User: The target is a Nudix hydrolase domain-containing protein from Paraburkholderia.

Target sequence: MKERATVICRRDDTVLFVRHRIRWPLPGGAVRANESPRQCAHRELEEETSLVAVSSAYLWQFVGFNKRHHVFIVEIADSADPQPRNEIRSCRGFVPRDIETLLVSVPTRSILELASGRRGHAWHWTTQRPRKAGSHDEHLPWQ

Starting nanobody, numbered sequentially: QVQLQESGGGLVQAGGSLRLSCAASGNIDSSDGMGWYRQAPGKEREFVAAILLRGNTFYADSVKGRFTISRDNAKNTVYLQMNSLKPEDTAVYYCASGGPDYWGQGTQVTVSS

Predicted starting complex, target first:
Amino acid sequence: MKERATVICRRDDTVLFVRHRIRWPLPGGAVRANESPRQCAHRELEEETSLVAVSSAYLWQFVGFNKRHHVFIVEIADSADPQPRNEIRSCRGFVPRDIETLLVSVPTRSILELASGRRGHAWHWTTQRPRKAGSHDEHLPWQ
Amino acid sequence: QVQLQESGGGLVQAGGSLRLSCAASGNIDSSDGMGWYRQAPGKEREFVAAILLRGNTFYADSVKGRFTISRDNAKNTVYLQMNSLKPEDTAVYYCASGGPDYWGQGTQVTVSS
Repeated sequence: MKERATVICRRDDTVLFVRHRIRWPLPGGAVRANESPRQCAHRELEEETSLVAVSSAYLWQFVGFNKRHHVFIVEIADSADPQPRNEIRSCRGFVPRDIETLLVSVPTRSILELASGRRGHAWHWTTQRPRKAGSHDEHLPWQ
Repeated sequence: QVQLQESGGGLVQAGGSLRLSCAASGNIDSSDGMGWYRQAPGKEREFVAAILLRGNTFYADSVKGRFTISRDNAKNTVYLQMNSLKPEDTAVYYCASGGPDYWGQGTQVTVSS
């Protein structure tokens, strides 16, 4: 069974997605031999978006279509901006309302359903970081 | 490489409170988030709560508002304050650091009705 790692990377109220062709999956990829799922999550995030994870936590796993998916929540530096790399054509953050209608892969849809509480593994988060001077609560769109 | 030690479990009446602790030692990677998971008999292990280095927290819906995760980075220790406990919270509670490969031995929490 193939092992995969998938990243939930959030800034403010948006979640980062990537697009190769039509669909907008979460960042992620296949776990290499001699690599942990966490190492894979960080590597795939950087390879696909140029973002470097500063911290991560494991959320859960699930199995679908001969693949085991490991899901990590990831923090990045506040000033970091995603830049598409390799085969990724676009990186973009979406707010929850837009995520509901976003064309995603089946594994990504399953992860989003779990994150929304539909499968008993719901989550939310609170930041303890102070706001920067000059910030007016405006979201910076992911590029 | 990292050693995780859970403590604070026990038997408590419904409506009561417990505070779990997880001390991390050994080769600690400060980039790791820490979290709590639980497993009841005959069920799969489920996510309870996590805290990242910058203080961002995440909770399962079933515990939101009742449980609070916190972290003392100086002690490399994560806490789970569990209030308003219910019989369905009965489980072995595990802490984990950085992923599915590093778990503690677990601490039993039993909530009687």

Expert: All the structures and binding outcomes discussed here come from a model, not from measurement.

User: What does D32S do in the binder's CDR1?

Expert: It is predicted to be harmless, with no real gain, so the starting design remains the incumbent. Asp32 forms a salt bridge with target Arg38, whereas serine only grazes Arg38 and Ser56. Binder Ser31 also loses its backbone hydrogen bond to target Ser55, so both contacts appear dispensable here.

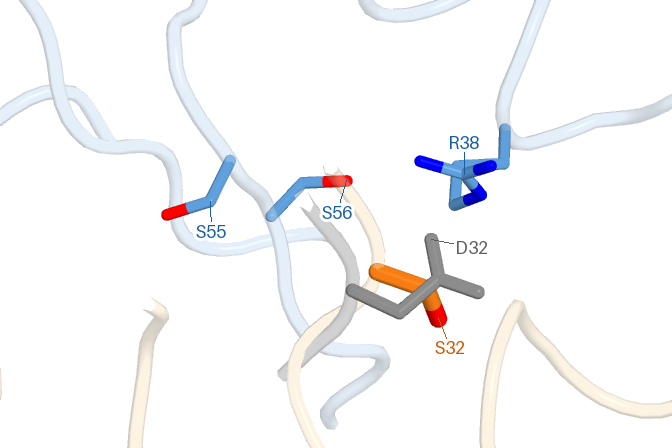
D32S beside target Arg38, Ser55 and Ser56, with the old side chain gray, the new one orange and target residues blue. Each close-up shows one of several predicted models, with close polar atoms joined by dashes; the text counts only contacts that most of the models share.

User: And D32E?

Expert: This too is predicted to be harmless, and the incumbent stays. The longer glutamate keeps the salt bridge and rests against target Arg38, while binder Ser31 switches a backbone hydrogen bond from target Ser55 to Arg38, apparently an even trade.

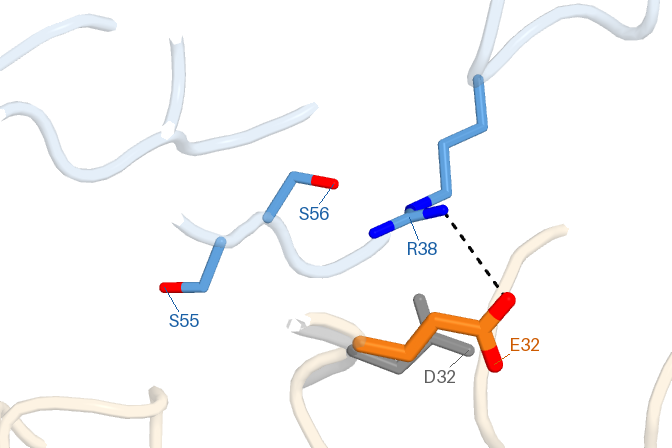
D32E with target Arg38, Ser55 and Ser56.

User: What about G55H in CDR2?

Expert: The prediction is a harmless mutation, which is not kept. Histidine lies against target Gln128, which glycine only brushes. Binder Tyr37 and Phe58 gain packing against target Leu59 and Arg10, respectively. Why these additions bring no benefit is unclear.

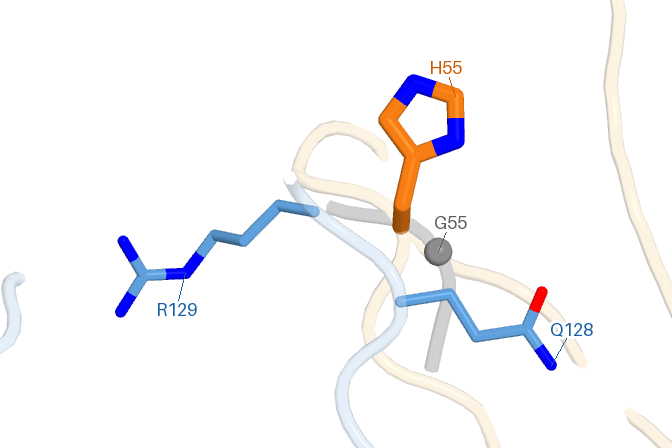
G55H with target Gln128 and Arg129.

User: How does its neighbor fare with N56R?

Expert: N56R is predicted to be harmless, leaving the incumbent in place. Asn56 hydrogen-bonds to target Glu75 and Thr127, while arginine hardly reaches Arg10 and Glu75. The binder shifts, losing contacts with target Ser55 and His124. Placing a positive charge near glutamate does not guarantee a salt bridge.

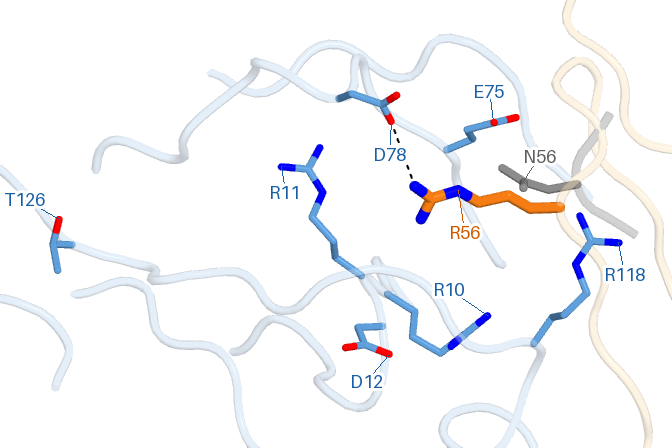
N56R with target residues including Arg10, Glu75 and Thr126.

User: What if Y59F removes a hydroxyl from CDR2?

Expert: That is predicted to be harmless, and is not adopted. Tyr59 shares a backbone hydrogen bond with target His124, whereas phenylalanine merely skims Ala122, Trp123 and His124. That bond seems to contribute little.

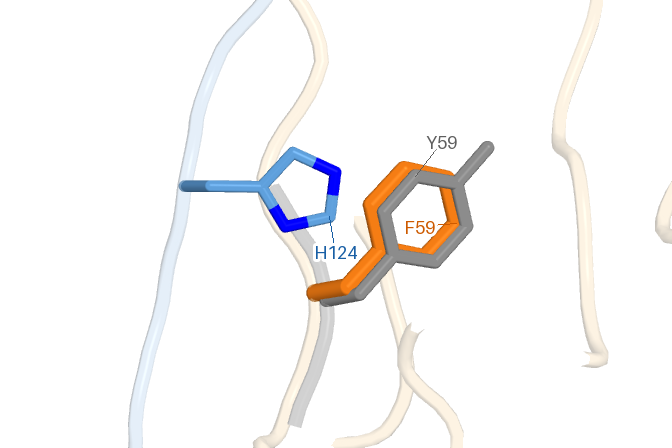
Y59F with target His124.

User: And L52K, in the same loop?

Expert: It is predicted to be severely harmful, so the incumbent stands. Leu52 nestles against target Ser56, Ala57, Ile73 and Glu75, all on strands. The lysine design cannot be placed reliably, leaving its contacts unknown. Burying a charge in this partly nonpolar patch is plausibly costly.

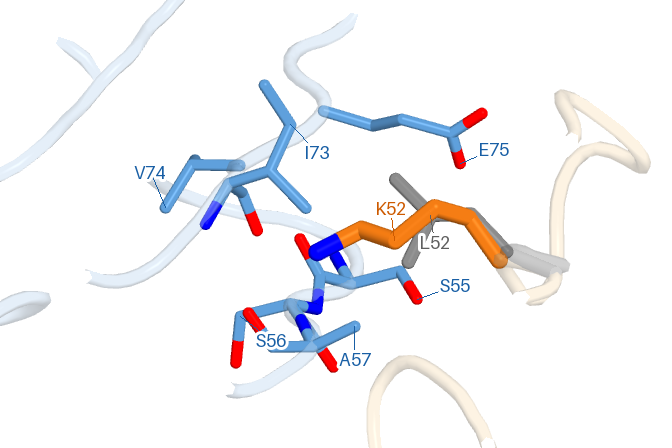
L52K laid onto the earlier pose, with target residues including Ser56, Ala57, Ile73 and Glu75.

User: What happens with G98F in CDR3?

Expert: A harmless result is predicted, and glycine stays. Its backbone hydrogen bond to target Arg38 gives way to phenylalanine packing against Ala57. Binder Asp101 replaces Asp32 in a salt bridge to that arginine, while backbone bonds to target Ser55 and Ser56 disappear. Gains and losses may cancel.

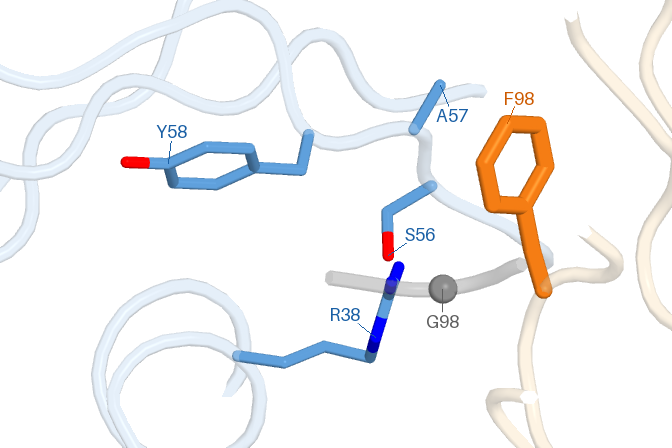
G98F with target Arg38, Ser56, Ala57 and Tyr58.

User: How about D29Y in CDR1?

Expert: It is predicted to be harmless, without displacing the incumbent. Asp29's salt bridge to target Arg38 goes, tyrosine finds no lasting partner, and binder Ser31 loses its bond to target Ser55. This design evidently tolerates losing the charge.

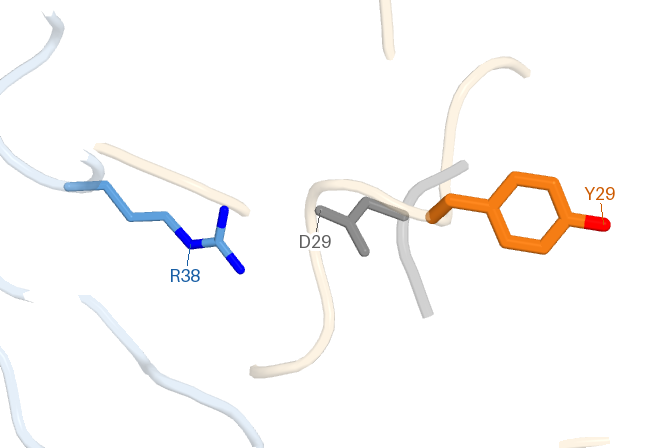
D29Y with target Arg38.

User: What does G33T do?

Expert: This mutation is predicted to be harmful and is dropped. Gly33 in CDR1 pairs backbone to backbone with target Ser56. Threonine still hydrogen-bonds to that backbone, but the original pairing goes. Binder Arg54 gains contact with target Val54, while binder Leu52 and Ser31 lose contacts with target Ile73 and Ser55. The branched side chain may crowd a close fit.

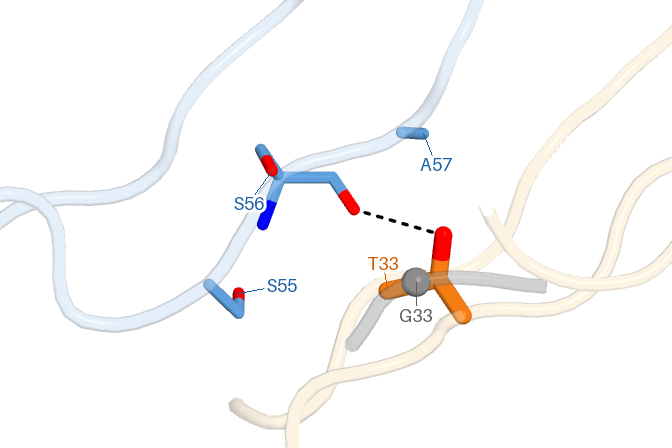
G33T with target Ser55, Ser56 and Ala57.

User: And T57F in CDR2?

Expert: T57F is predicted to be harmless, and the incumbent is unchanged. Threonine's backbone hydrogen bond with target Thr126 is exchanged for phenylalanine packing against Gln128, which may be worth about as much.

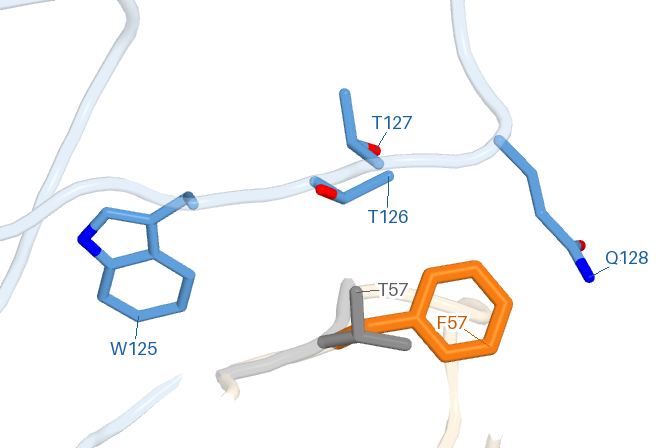
T57F with target Trp125, Thr126, Thr127 and Gln128.

User: What about R54L, also in CDR2?

Expert: It is predicted to be helpful, and this design becomes the incumbent. Arg54 contacts target Glu75, hydrogen-bonds to Ile76's backbone and forms a salt bridge with Asp78, but sits near the target's positive Arg129. Leucine keeps the packing and backbone bond with Glu75 and adds packing against target Val54. Less repulsion and a nonpolar contact probably outweigh the lost polar bonds.

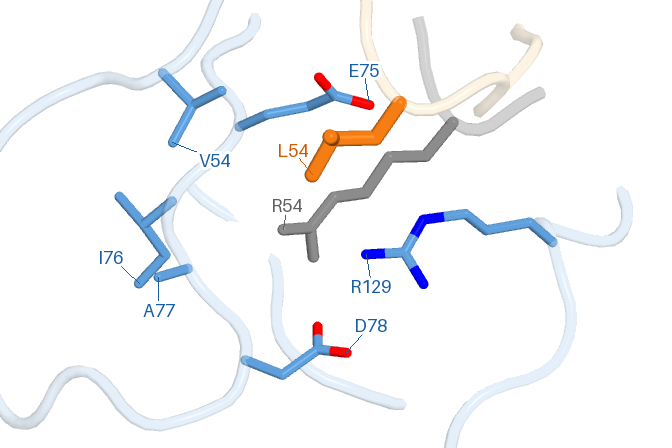
R54L with target residues including Val54, Glu75, Asp78 and Arg129.

User: How does D32N fare on that design?

Expert: The prediction is that it is helpful, so it joins R54L in the incumbent. Asparagine replaces the salt bridge to target Arg38 with a hydrogen bond, and binder Ser31 gains a backbone bond to the same arginine. The neutral amide may suit this network better than an acid or a short serine, although the serine and glutamate designs lack R54L.

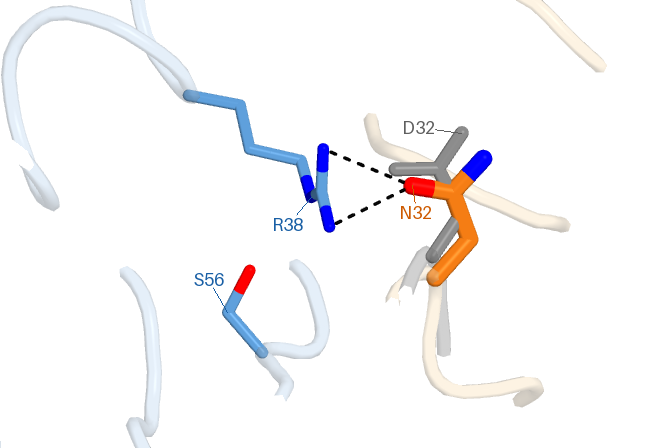
D32N with target Arg38 and Ser56.

User: And P100L in CDR3?

Expert: P100L is predicted to be helpful and is carried forward. Both proline and leucine lean on target Tyr58, but the binder shifts. Its Gly98 now pairs with Tyr58's backbone, and its Ser31 gains a backbone bond to target Ser55. Removing proline's rigid ring may let the loop settle along the strand.

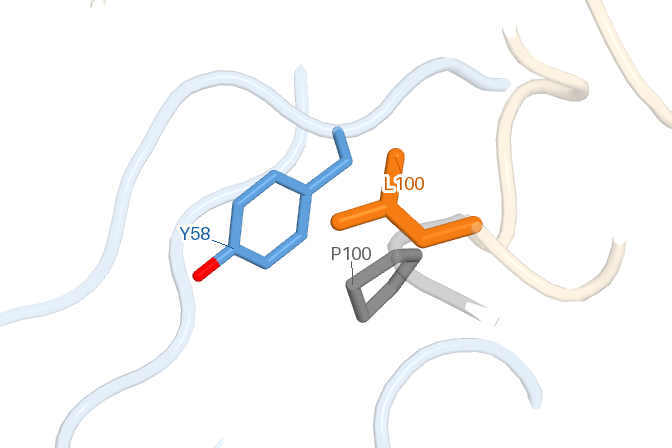
P100L with target Tyr58, the old binder laid onto the new pose.

User: What does S31I do in CDR1?

Expert: It is predicted to be harmful, so serine stays. Ser31 hydrogen-bonds to target Arg38 through its side chain, and to Arg38, Ser55 and Ser56 through its backbone. Isoleucine holds no stable contact, the binder moves, and its Gly33 loses the pairing with target Ser56. New contacts with target Ser55 and Arg10 apparently cannot compensate.

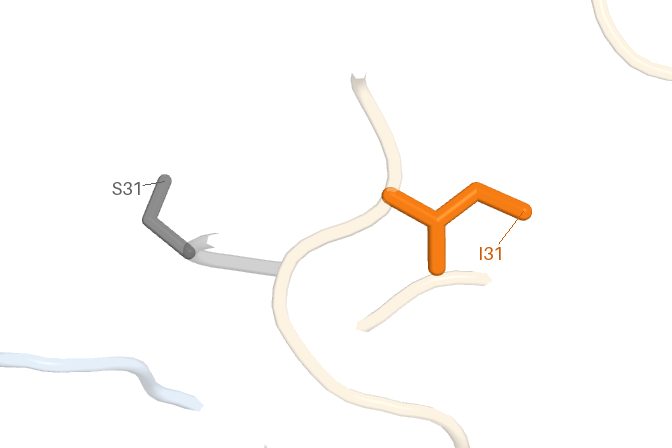
S31I, with the old binder laid onto the new pose and no target residue close enough to draw.

User: And D29R?

Expert: A harmful effect is predicted, and the incumbent holds. Asp29's salt bridge to target Arg38 vanishes, and arginine makes no persistent contact. Tyrosine loses that bridge harmlessly in the starting design, so the cause may be repulsion between like charges, or a greater reliance on the bridge in this incumbent.

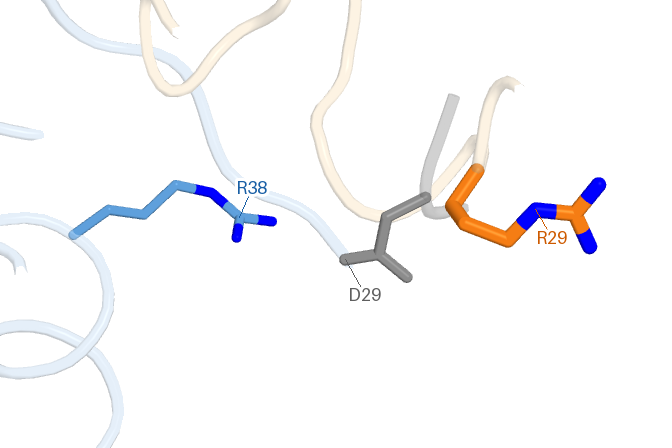
D29R with target Arg38.

User: Which design is best overall?

Expert: The one carrying R54L, D32N and P100L. It is predicted to be far better than the start, with moderate confidence in its modelled interface.

Its sequence: QVQLQESGGGLVQAGGSLRLSCAASGNIDSSNGMGWYRQAPGKEREFVAAILLLGNTFYADSVKGRFTISRDNAKNTVYLQMNSLKPEDTAVYYCASGGLDYWGQGTQVTVSS

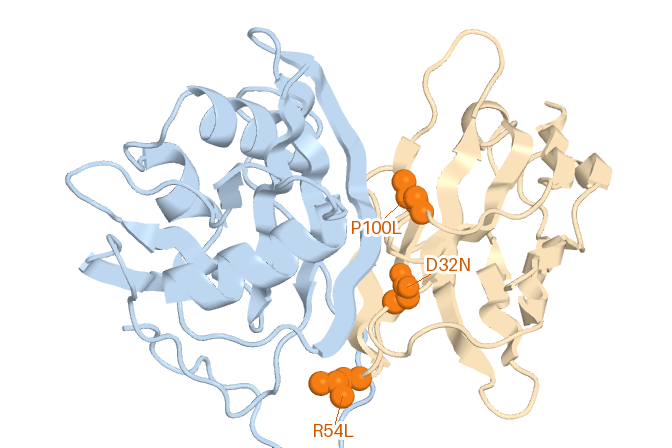
The whole final complex, with the target pale blue, the binder pale orange and the changed side chains as orange spheres.

User: What does this target want from a binder?

Expert: The predictions favor backbone hydrogen bonds along the target strand from Ser55 to Tyr58, supplied by small binder residues: Ser31, Gly33 and Gly98. Leucine at binder position 100 appears to support this pairing better than proline. Around target Arg38, they favor polar or acidic partners, here Asp29, Ser31 and Asn32.

They also favor nonpolar packing across the strands. Binder Leu52 covers target Ala57 and Ile73, binder Leu53 and Leu54 meet target Val54, and binder Phe47 and Phe58 rest on target Leu59 and Ile73, respectively.

Binder positions 55, 56, 57, 59 and 98 each tolerate the mutation tried in the starting design. The predictions argue against lysine at 52 above all, and also against arginine at 29 or 54, near the target's own arginines, and branched side chains at 31 or 33.